# Shaping a nanobody against a halobacterial DUF5615 protein

A tryptophan near the end of the chain marks one side of the binding site on this DUF5615 domain-containing protein from Halobacteria. The site also takes in the end of a helix, a proline-rich stretch and a short strand. No binding measurements enter this account: structures and outcomes alike are computed.

Target sequence: MEYRVLVDENTSPRVAETLRGKGITAEHVHGVLSQGADDDSIATFARTNGYVVLTHDADFLDMEVRDDVPVFYYADDTMDTYAIADRVAAVIELVPDPTDLPPVVNVNEWE

Starting nanobody (VHH): EVQLVESGGGLVQPGGSLRLSCAASGFTFSKYFMSWVRQAPGKGLEWIGVIAPGGNTLYNPSLKSLVTISRDNSKNTLYLQMNSLRAEDTATYYCARLGEVVYLLLVAGLDIWGQGTTVTVSS

This is the structural model for those sequences.
């Protein structure tokens, strides 16, 4: 299984570009969905196409919204694009098969 | 009952090496991410690293060169190898299990903890 990362609208498209530069399949929602798509539309697209969603939106962590779509979550909206991408890549290296990924993975700063 | 029991702590000289063990029981060890955390006297918790069910690891960058985490799923045992120990590595070392829906890379995601084993690095 290969990872596919969908970067949500509240995260810079440069994160998707940086992930692709690391050899990780990634898209930004504005490249695949209409601007203003709601969380249900994003979750449905991600589930249908086998994406892990990268989001800053805590509402997306709600089980009813997420509907079994795995999530990379970051709480710190001051993280730069390279830091976010590096953390996602580190988790992918830790868990090479996306079917083994826990439902929600927080990619914030190390403690 | 779910249990984690650490062992292997003790007194070690600076520059020495030590291997800690953590015996797991009461759950399917091979399915869980496992972690080591330490606490120096009078200090906060410091996350050491995590190991996936399949054996891949991720470490606290400040400790990466000093530690190696491994597991033996057939023996339900988690290991921490520490090398080139210094006085500042004196701490209680805890084995911990990561919960199912949790923050993978933080102490806050750890749902079951052992009692700890104490390592003292002293001349």
């Amino acid at each position: 299984m290969e990872y596919r990362v969908l970067v949500d609208e509240n995260t810079s498209p440069r994160v998707a570009e940086t992930l692709r530069g690391k050899g990780i399949t990634a898209e930004h929602v504005h490249g695949v969905l209409s601007q203003g798509a709601d969380d249900d539309s994003i979750a449905t697209f991600a589930r249908t196409n086998g994406y892990v969603v990268l989001t800053h939106d805590a509402d997306f962590l709600d089980m009813e919204v997420r509907d079994d779509v795995p999530v990379f979550y970051y709480a710190d909206d001051t993280m730069d694009t390279y830091a976010i991408a590096d953390r996602v890549a580190a988790v992918i290296e830790l868990v090479p098969d996306p079917t083994d990924l826990p439902p929600v993975v927080n990619v914030n700063e190390w403690e | 009952e779910v249990q984690l029991v650490e062992s292997g702590g003790g007194l070690v000289q600076p520059g020495g090496s030590l291997r800690l063990s953590c015996a797991a029981s009461g759950f399917t060890f091979s399915k869980y991410f496992m972690s080591w955390v330490r606490q120096a006297p009078g200090k906060g918790l410091e996350w050491i690293g995590v190991i996936a069910p399949g054996g891949n690891t991720l470490y606290n960058p400040s400790l990466k060169s000093l530690v190696t985490i491994s597991r033996d799923n057939s023996k339900n045992t988690l290991y921490l190898q520490m090398n080139s120990l210094r006085a500042e590595d004196t701490a209680t070392y805890y084995c911990a299990r990561l919960g199912e829906v949790v923050y993978l890379l933080l102490v806050a995601g750890l749902d079951i903890w052992g009692q700890g084993t104490t390592v003292t690095v002293s001349s």

Residues are numbered sequentially along each chain, without an antibody numbering scheme. In the starting model, binder F33 in CDR1 and V50, A52, N56 and L58 in CDR2 gather around the target's helical L94. Binder W47, L58, P61 and L105 meet the target's tryptophan, W110, while CDR3 lies against the target strand from V104 to N106. Each candidate is compared with the running best, initially this starting design.

## CDR1 and CDR2 around the target helix

A52->M is predicted to hurt binding severely. Binder A52 rests its methyl group against target L94, and with methionine there the complex can no longer be modelled with confidence. The likely reason is that the space accommodates only a short side chain.

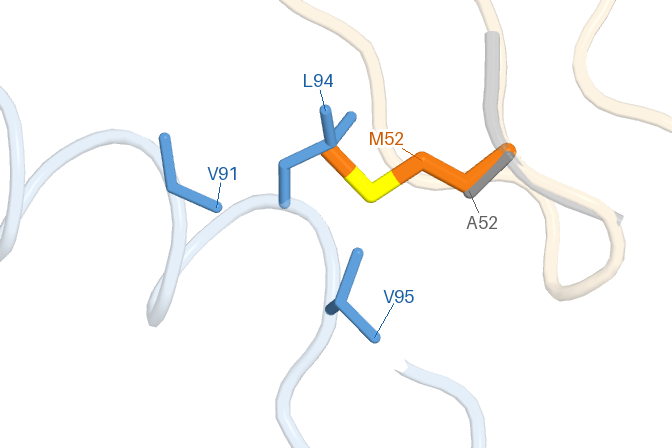
A52->M laid onto the earlier design's pose, with the old side chain in gray, the new one in orange and target V91, L94 and V95 in blue. The close-ups each come from a single predicted structure, whose polar contacts are dashed; a bond that most other predictions lack is treated as absent in the text.

The N56->Y edit also seems to do great harm in the prediction. Binder N56 hydrogen-bonds to the backbone of target E93 and L94 and leans on L94, whereas the tyrosine candidate finds no reliable placement. A small amide suits the exposed backbone at a helix end, and a bulky ring probably cannot reproduce that geometry.

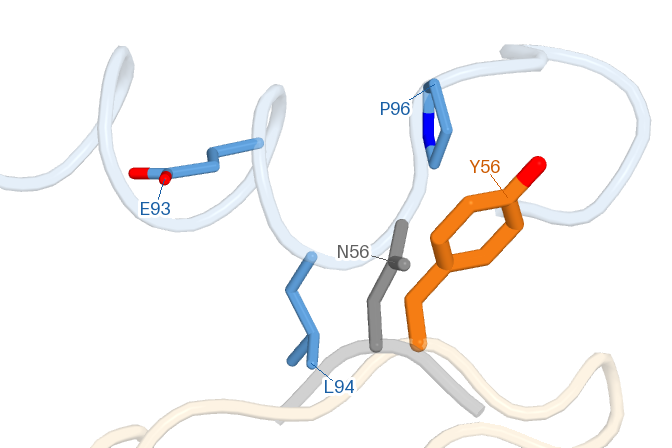
N56->Y beside target E93, L94 and P96.

Once F33->T is introduced, the modelled interaction weakens sharply. Binder F33 covers a nonpolar patch formed by target L94, V95 and P102; with threonine, the binding arrangement becomes uncertain. Threonine is presumably too short and too polar for this surface.

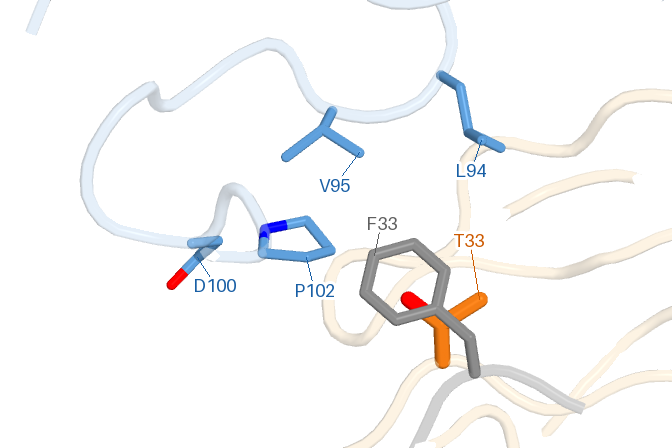
F33->T with target L94, V95, D100 and P102.

Swapping in L58->I is expected to leave a weaker binder. Binder L58 touches both L94 and W110 of the target, and the isoleucine candidate has no dependable pose. Because the two side chains are isomers, shape is the probable cause: isoleucine branches nearer the backbone and puts its bulk elsewhere.

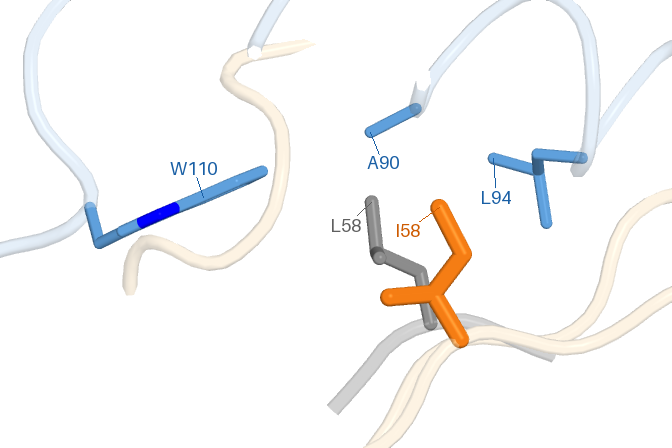
L58->I with target A90, L94 and W110.

N56->D is computed to damage binding badly. The hydrogen bonds from binder N56 to the backbone of target E93 and L94 give way to a complex too uncertain to read. Aspartate has nearly the shape of asparagine, but its charged side chain cannot donate a hydrogen bond and would likely repel backbone carbonyls. The starting design remains the running best.

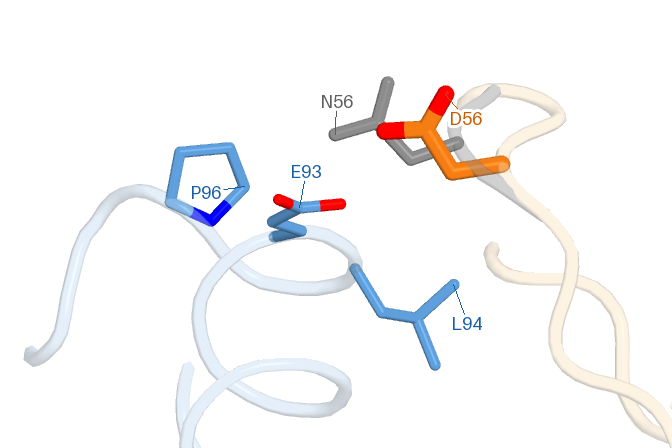
N56->D beside target E93, L94 and P96.

The F33->L edit seems to help predicted binding greatly. Binder L33 keeps the contact with target P102 and gives up L94 and V95. Elsewhere, binder P53 now meets target D100, and binder E100 rests on target P103 while pairing its backbone with target V104. Binder N56 loses its hydrogen bond to target L94, and binder P61 and L104 leave target W110 and V105, respectively.

A plausible reading is that leucine, smaller than phenylalanine but more hydrophobic than threonine, lets the binder settle toward the target strand. This candidate becomes the running best.

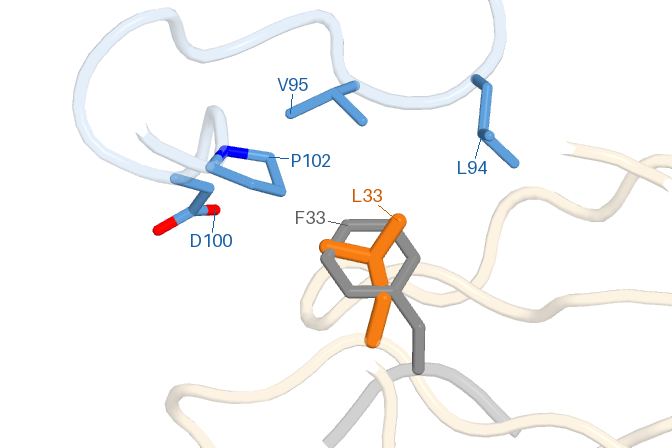
F33->L with target L94, V95, D100 and P102.

With N56->S introduced, the computed interaction weakens. In the running best, binder N56 hydrogen-bonds to the backbone of target E93. Serine bonds to that of L94 instead and still lies against this leucine, while binder Y103 gains contact with target E109. The shorter side chain may be unable to reach E93, and the replacement bond apparently does not compensate.

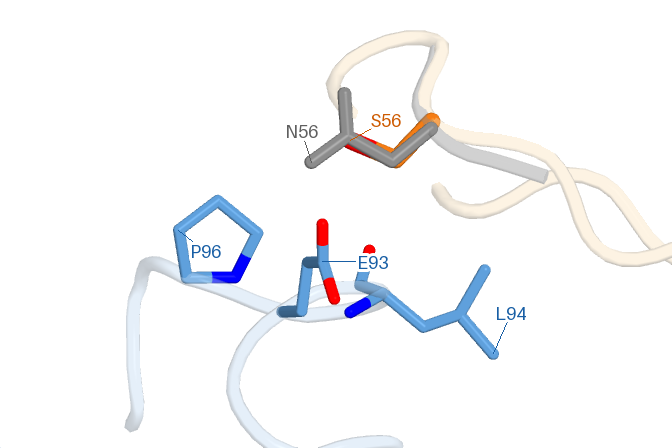
N56->S beside target E93, L94 and P96.

Swapping in L33->R is predicted to leave a far weaker binder. Binder L33 sits against target P102, but the arginine candidate cannot be placed with confidence. A long, charged side chain is probably costly to bury here, consistent with a preference for a medium-sized hydrophobic residue.

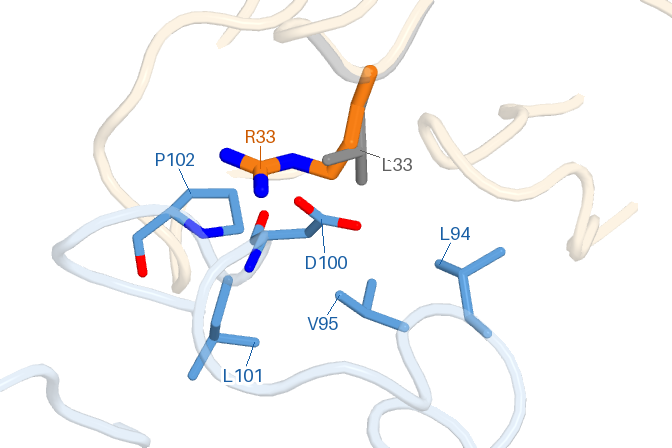
L33->R laid onto the earlier design's pose, with target L94, V95, D100, L101 and P102.

T57->I seems not to matter for predicted binding. Both threonine and isoleucine only graze target L94, so the added hydrophobic surface presumably has little to cover. Binder V50 loses its contact with that leucine at no evident cost. The edit is not carried forward.

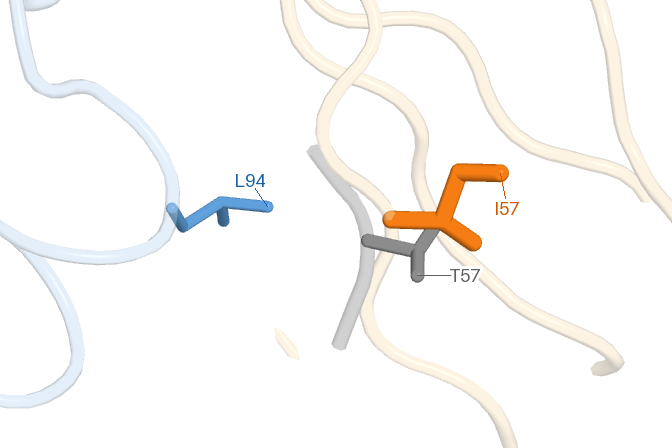
T57->I near target L94.

## CDR3 along the target strand

The V102->L edit seems to help in the model. With either side chain, this binder position lies against target P102 and V105 and forms backbone hydrogen bonds with target V104 and N106. Binder L98 gains contact with target P102 and binder L105 with target E111, while binder L58 leaves target W110. Leucine's extra reach may fill the nonpolar space better without disturbing the backbone pairing. The edit joins F33->L in the running best.

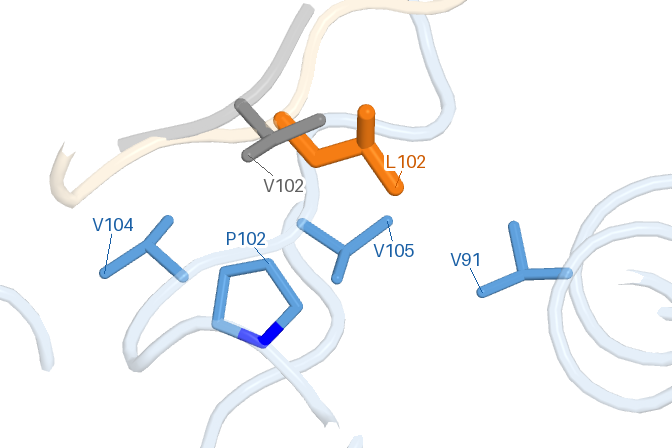
Binder V102->L with target V91, P102, V104 and V105.

Once Y103->F is introduced, the predicted interaction persists at about the same strength. Either ring lies against target N106 and E109, although binder L105 loses touch with target E111. The hydroxyl group appears to contribute little, and the running best keeps its tyrosine.

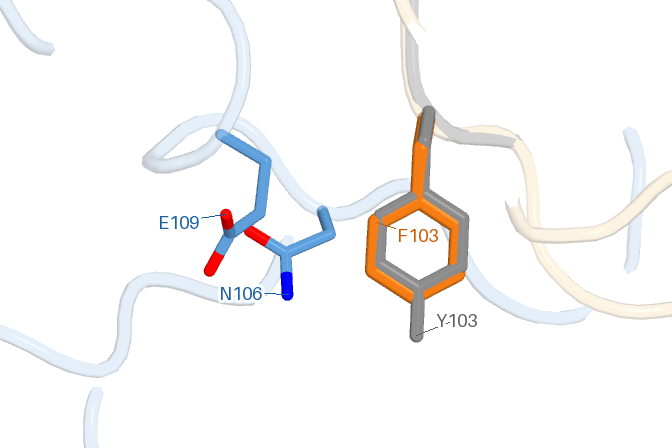
Y103->F beside target N106 and E109.

## CDR2 from target L94 to D100

Swapping in P53->K is expected to give a weaker binder. Binder P53 rests against target D100; lysine preserves that contact and adds a salt bridge, and binder L58 comes against target L94. These gains do not explain the outcome. Proline may hold the CDR2 turn in a useful shape, and an exposed salt bridge often yields little because water competes for both charges.

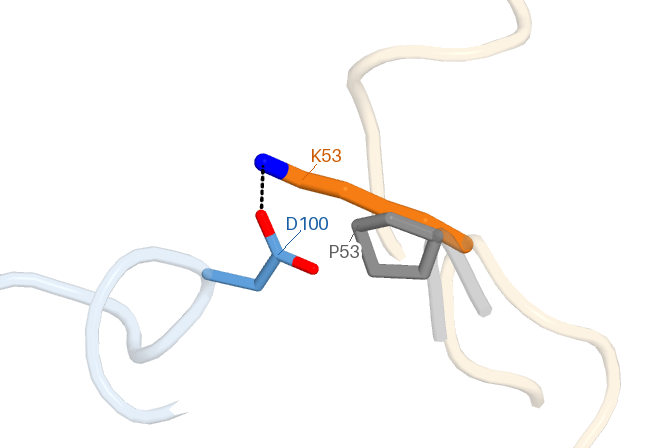
P53->K beside target D100.

G54->Y is predicted to hurt binding. Binder G54 only skims target D100, and tyrosine does no more than skim target D97 and D100, while binder L105 parts from target E111. The ring finds no substantial surface to cover, and the turn may need the backbone freedom of glycine.

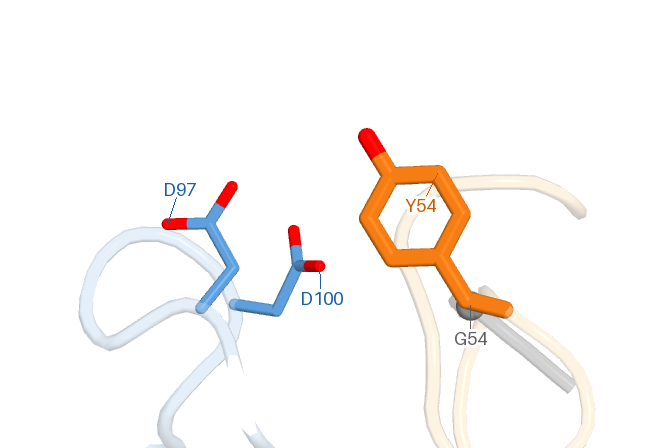
G54->Y near target D97 and D100.

The T57->L edit seems to do little to computed binding. Like threonine and isoleucine, leucine merely brushes target L94. The similar behaviour of all three suggests a position at the margin of the interface, and binder T57 stays.

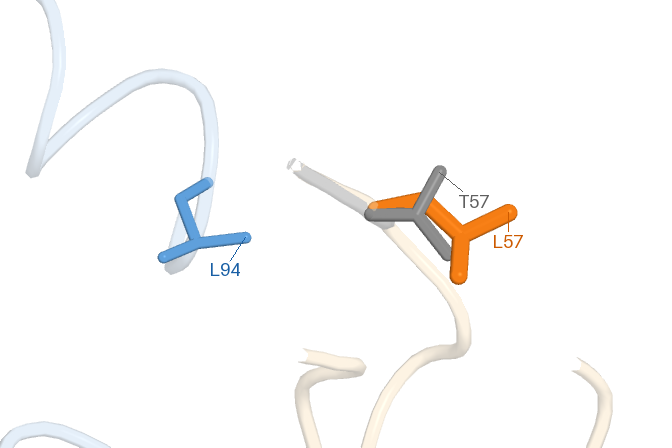
T57->L near target L94.

When A52->M is introduced into the present running best, the modelled interaction weakens drastically. Binder A52 now nestles against both L94 and V95 of the target, and methionine again leaves no trustworthy pose. The same result in two backgrounds supports the inference that this space is tight.

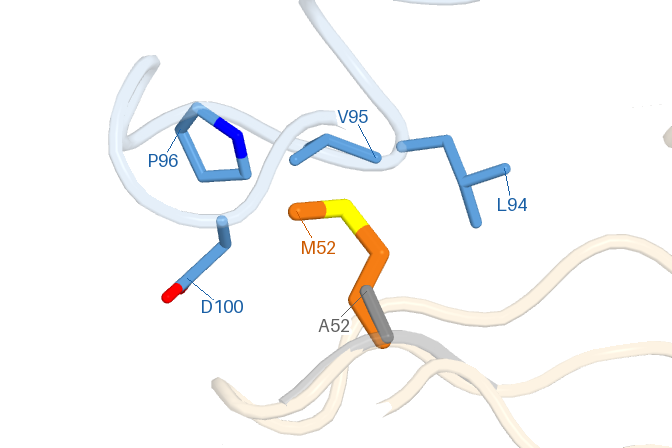
A52->M laid onto the earlier design's pose, with target L94, V95, P96 and D100.

## CDR3 at the target's paired prolines

Swapping in E100->I is predicted to leave an about equally good binder. Glutamate and isoleucine each contact target P103 and make a backbone hydrogen bond with target V104, though the edit separates binder L105 from target E111. The position probably works mainly through its backbone, which would explain why such different side chains serve. Binder E100 is retained.

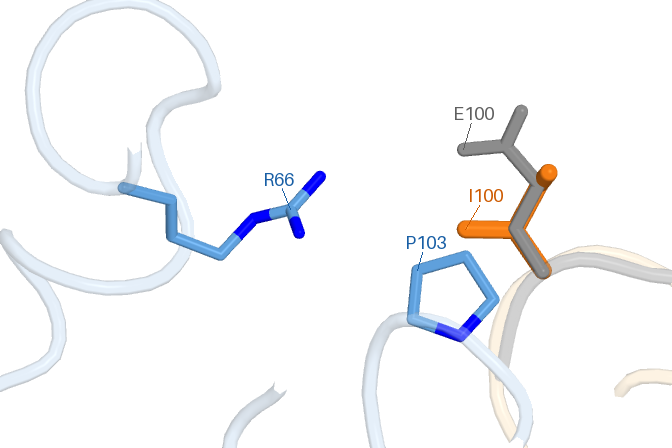
Binder E100->I with target R66 and P103.

L102->H is computed to hurt binding severely. Binder L102 covers target P102 and V105 and pairs with the backbone of target V104 and N106; with histidine, no convincing complex emerges. Valine and leucine both fit here, so a flat, polar ring is likely a poor match for this nonpolar space.

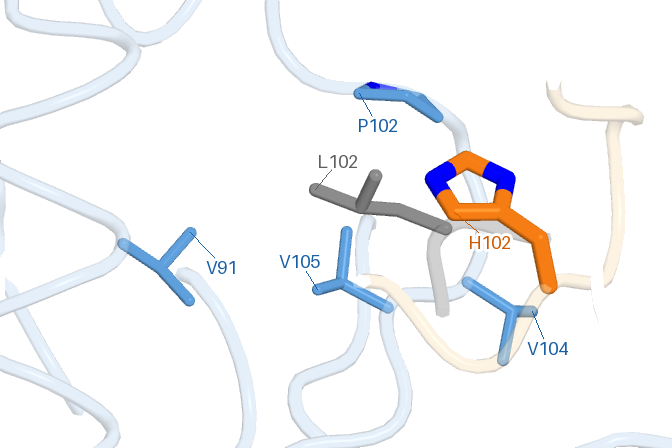
Binder L102->H with target V91, P102, V104 and V105.

The L98->V edit seems to help predicted binding. Binder L98 presses against target P102, whereas valine hardly reaches it, so the contacts alone do not account for the gain. The smaller residue may relieve crowding where binder L33 and L102 meet the same proline. This candidate becomes the running best.

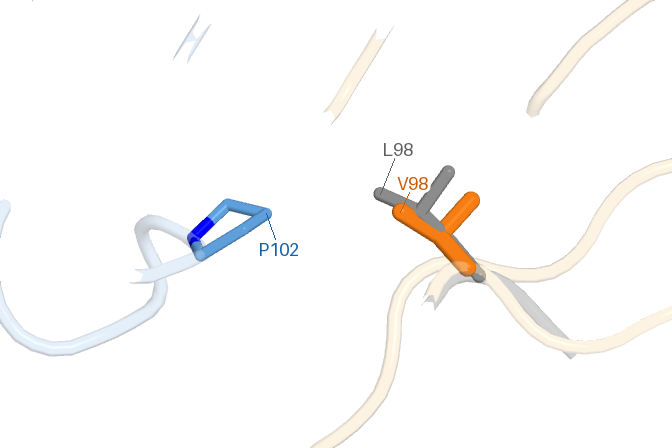
L98->V near target P102.

## The whole interface

The best design overall carries F33->L + L98->V + V102->L. It is predicted to bind far better than the start, and its interface is modelled with confidence.

Final sequence: EVQLVESGGGLVQPGGSLRLSCAASGFTFSKYLMSWVRQAPGKGLEWIGVIAPGGNTLYNPSLKSLVTISRDNSKNTLYLQMNSLRAEDTATYYCARVGEVLYLLLVAGLDIWGQGTTVTVSS

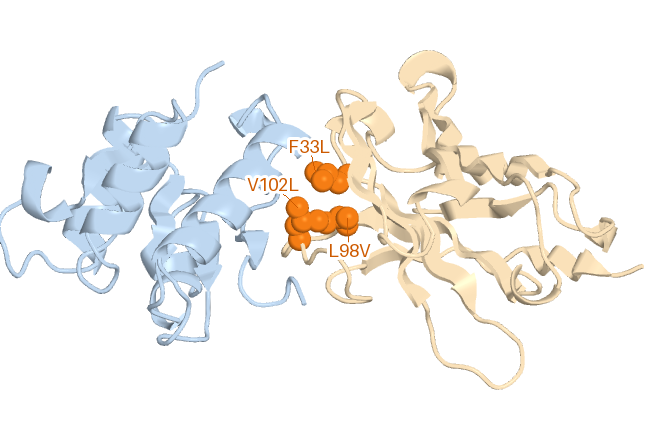
The final complex, with the target in pale blue, the binder in pale orange and the side chains that differ from the start as orange spheres.

## What this target wants from a binder

The predictions favor closely fitted nonpolar side chains combined with hydrogen bonds to the target backbone. At the helix, binder V50 and a small A52 cover target L94, while the amide of binder N56 reaches the backbone of target E93. Near target D100, they favor keeping binder P53 and G54. Around target P102, they prefer leucine at binder positions 33 and 102, with the smaller valine at 98.

Along the strand, binder positions 100 and 102 supply backbone pairing, and an aromatic ring at 103 covers target N106 and E109. Binder L104 and L105 meet target W110, although no edit tests them. Binder positions 57 and 100 tolerate the replacements tried.

The predictions argue against bulk at binder positions 52 and 54, lysine at 53, replacing the amide at 56, isoleucine at 58, and polar or charged side chains at 33 and 102. On this surface they favor a side chain that fits over one that simply makes more contact.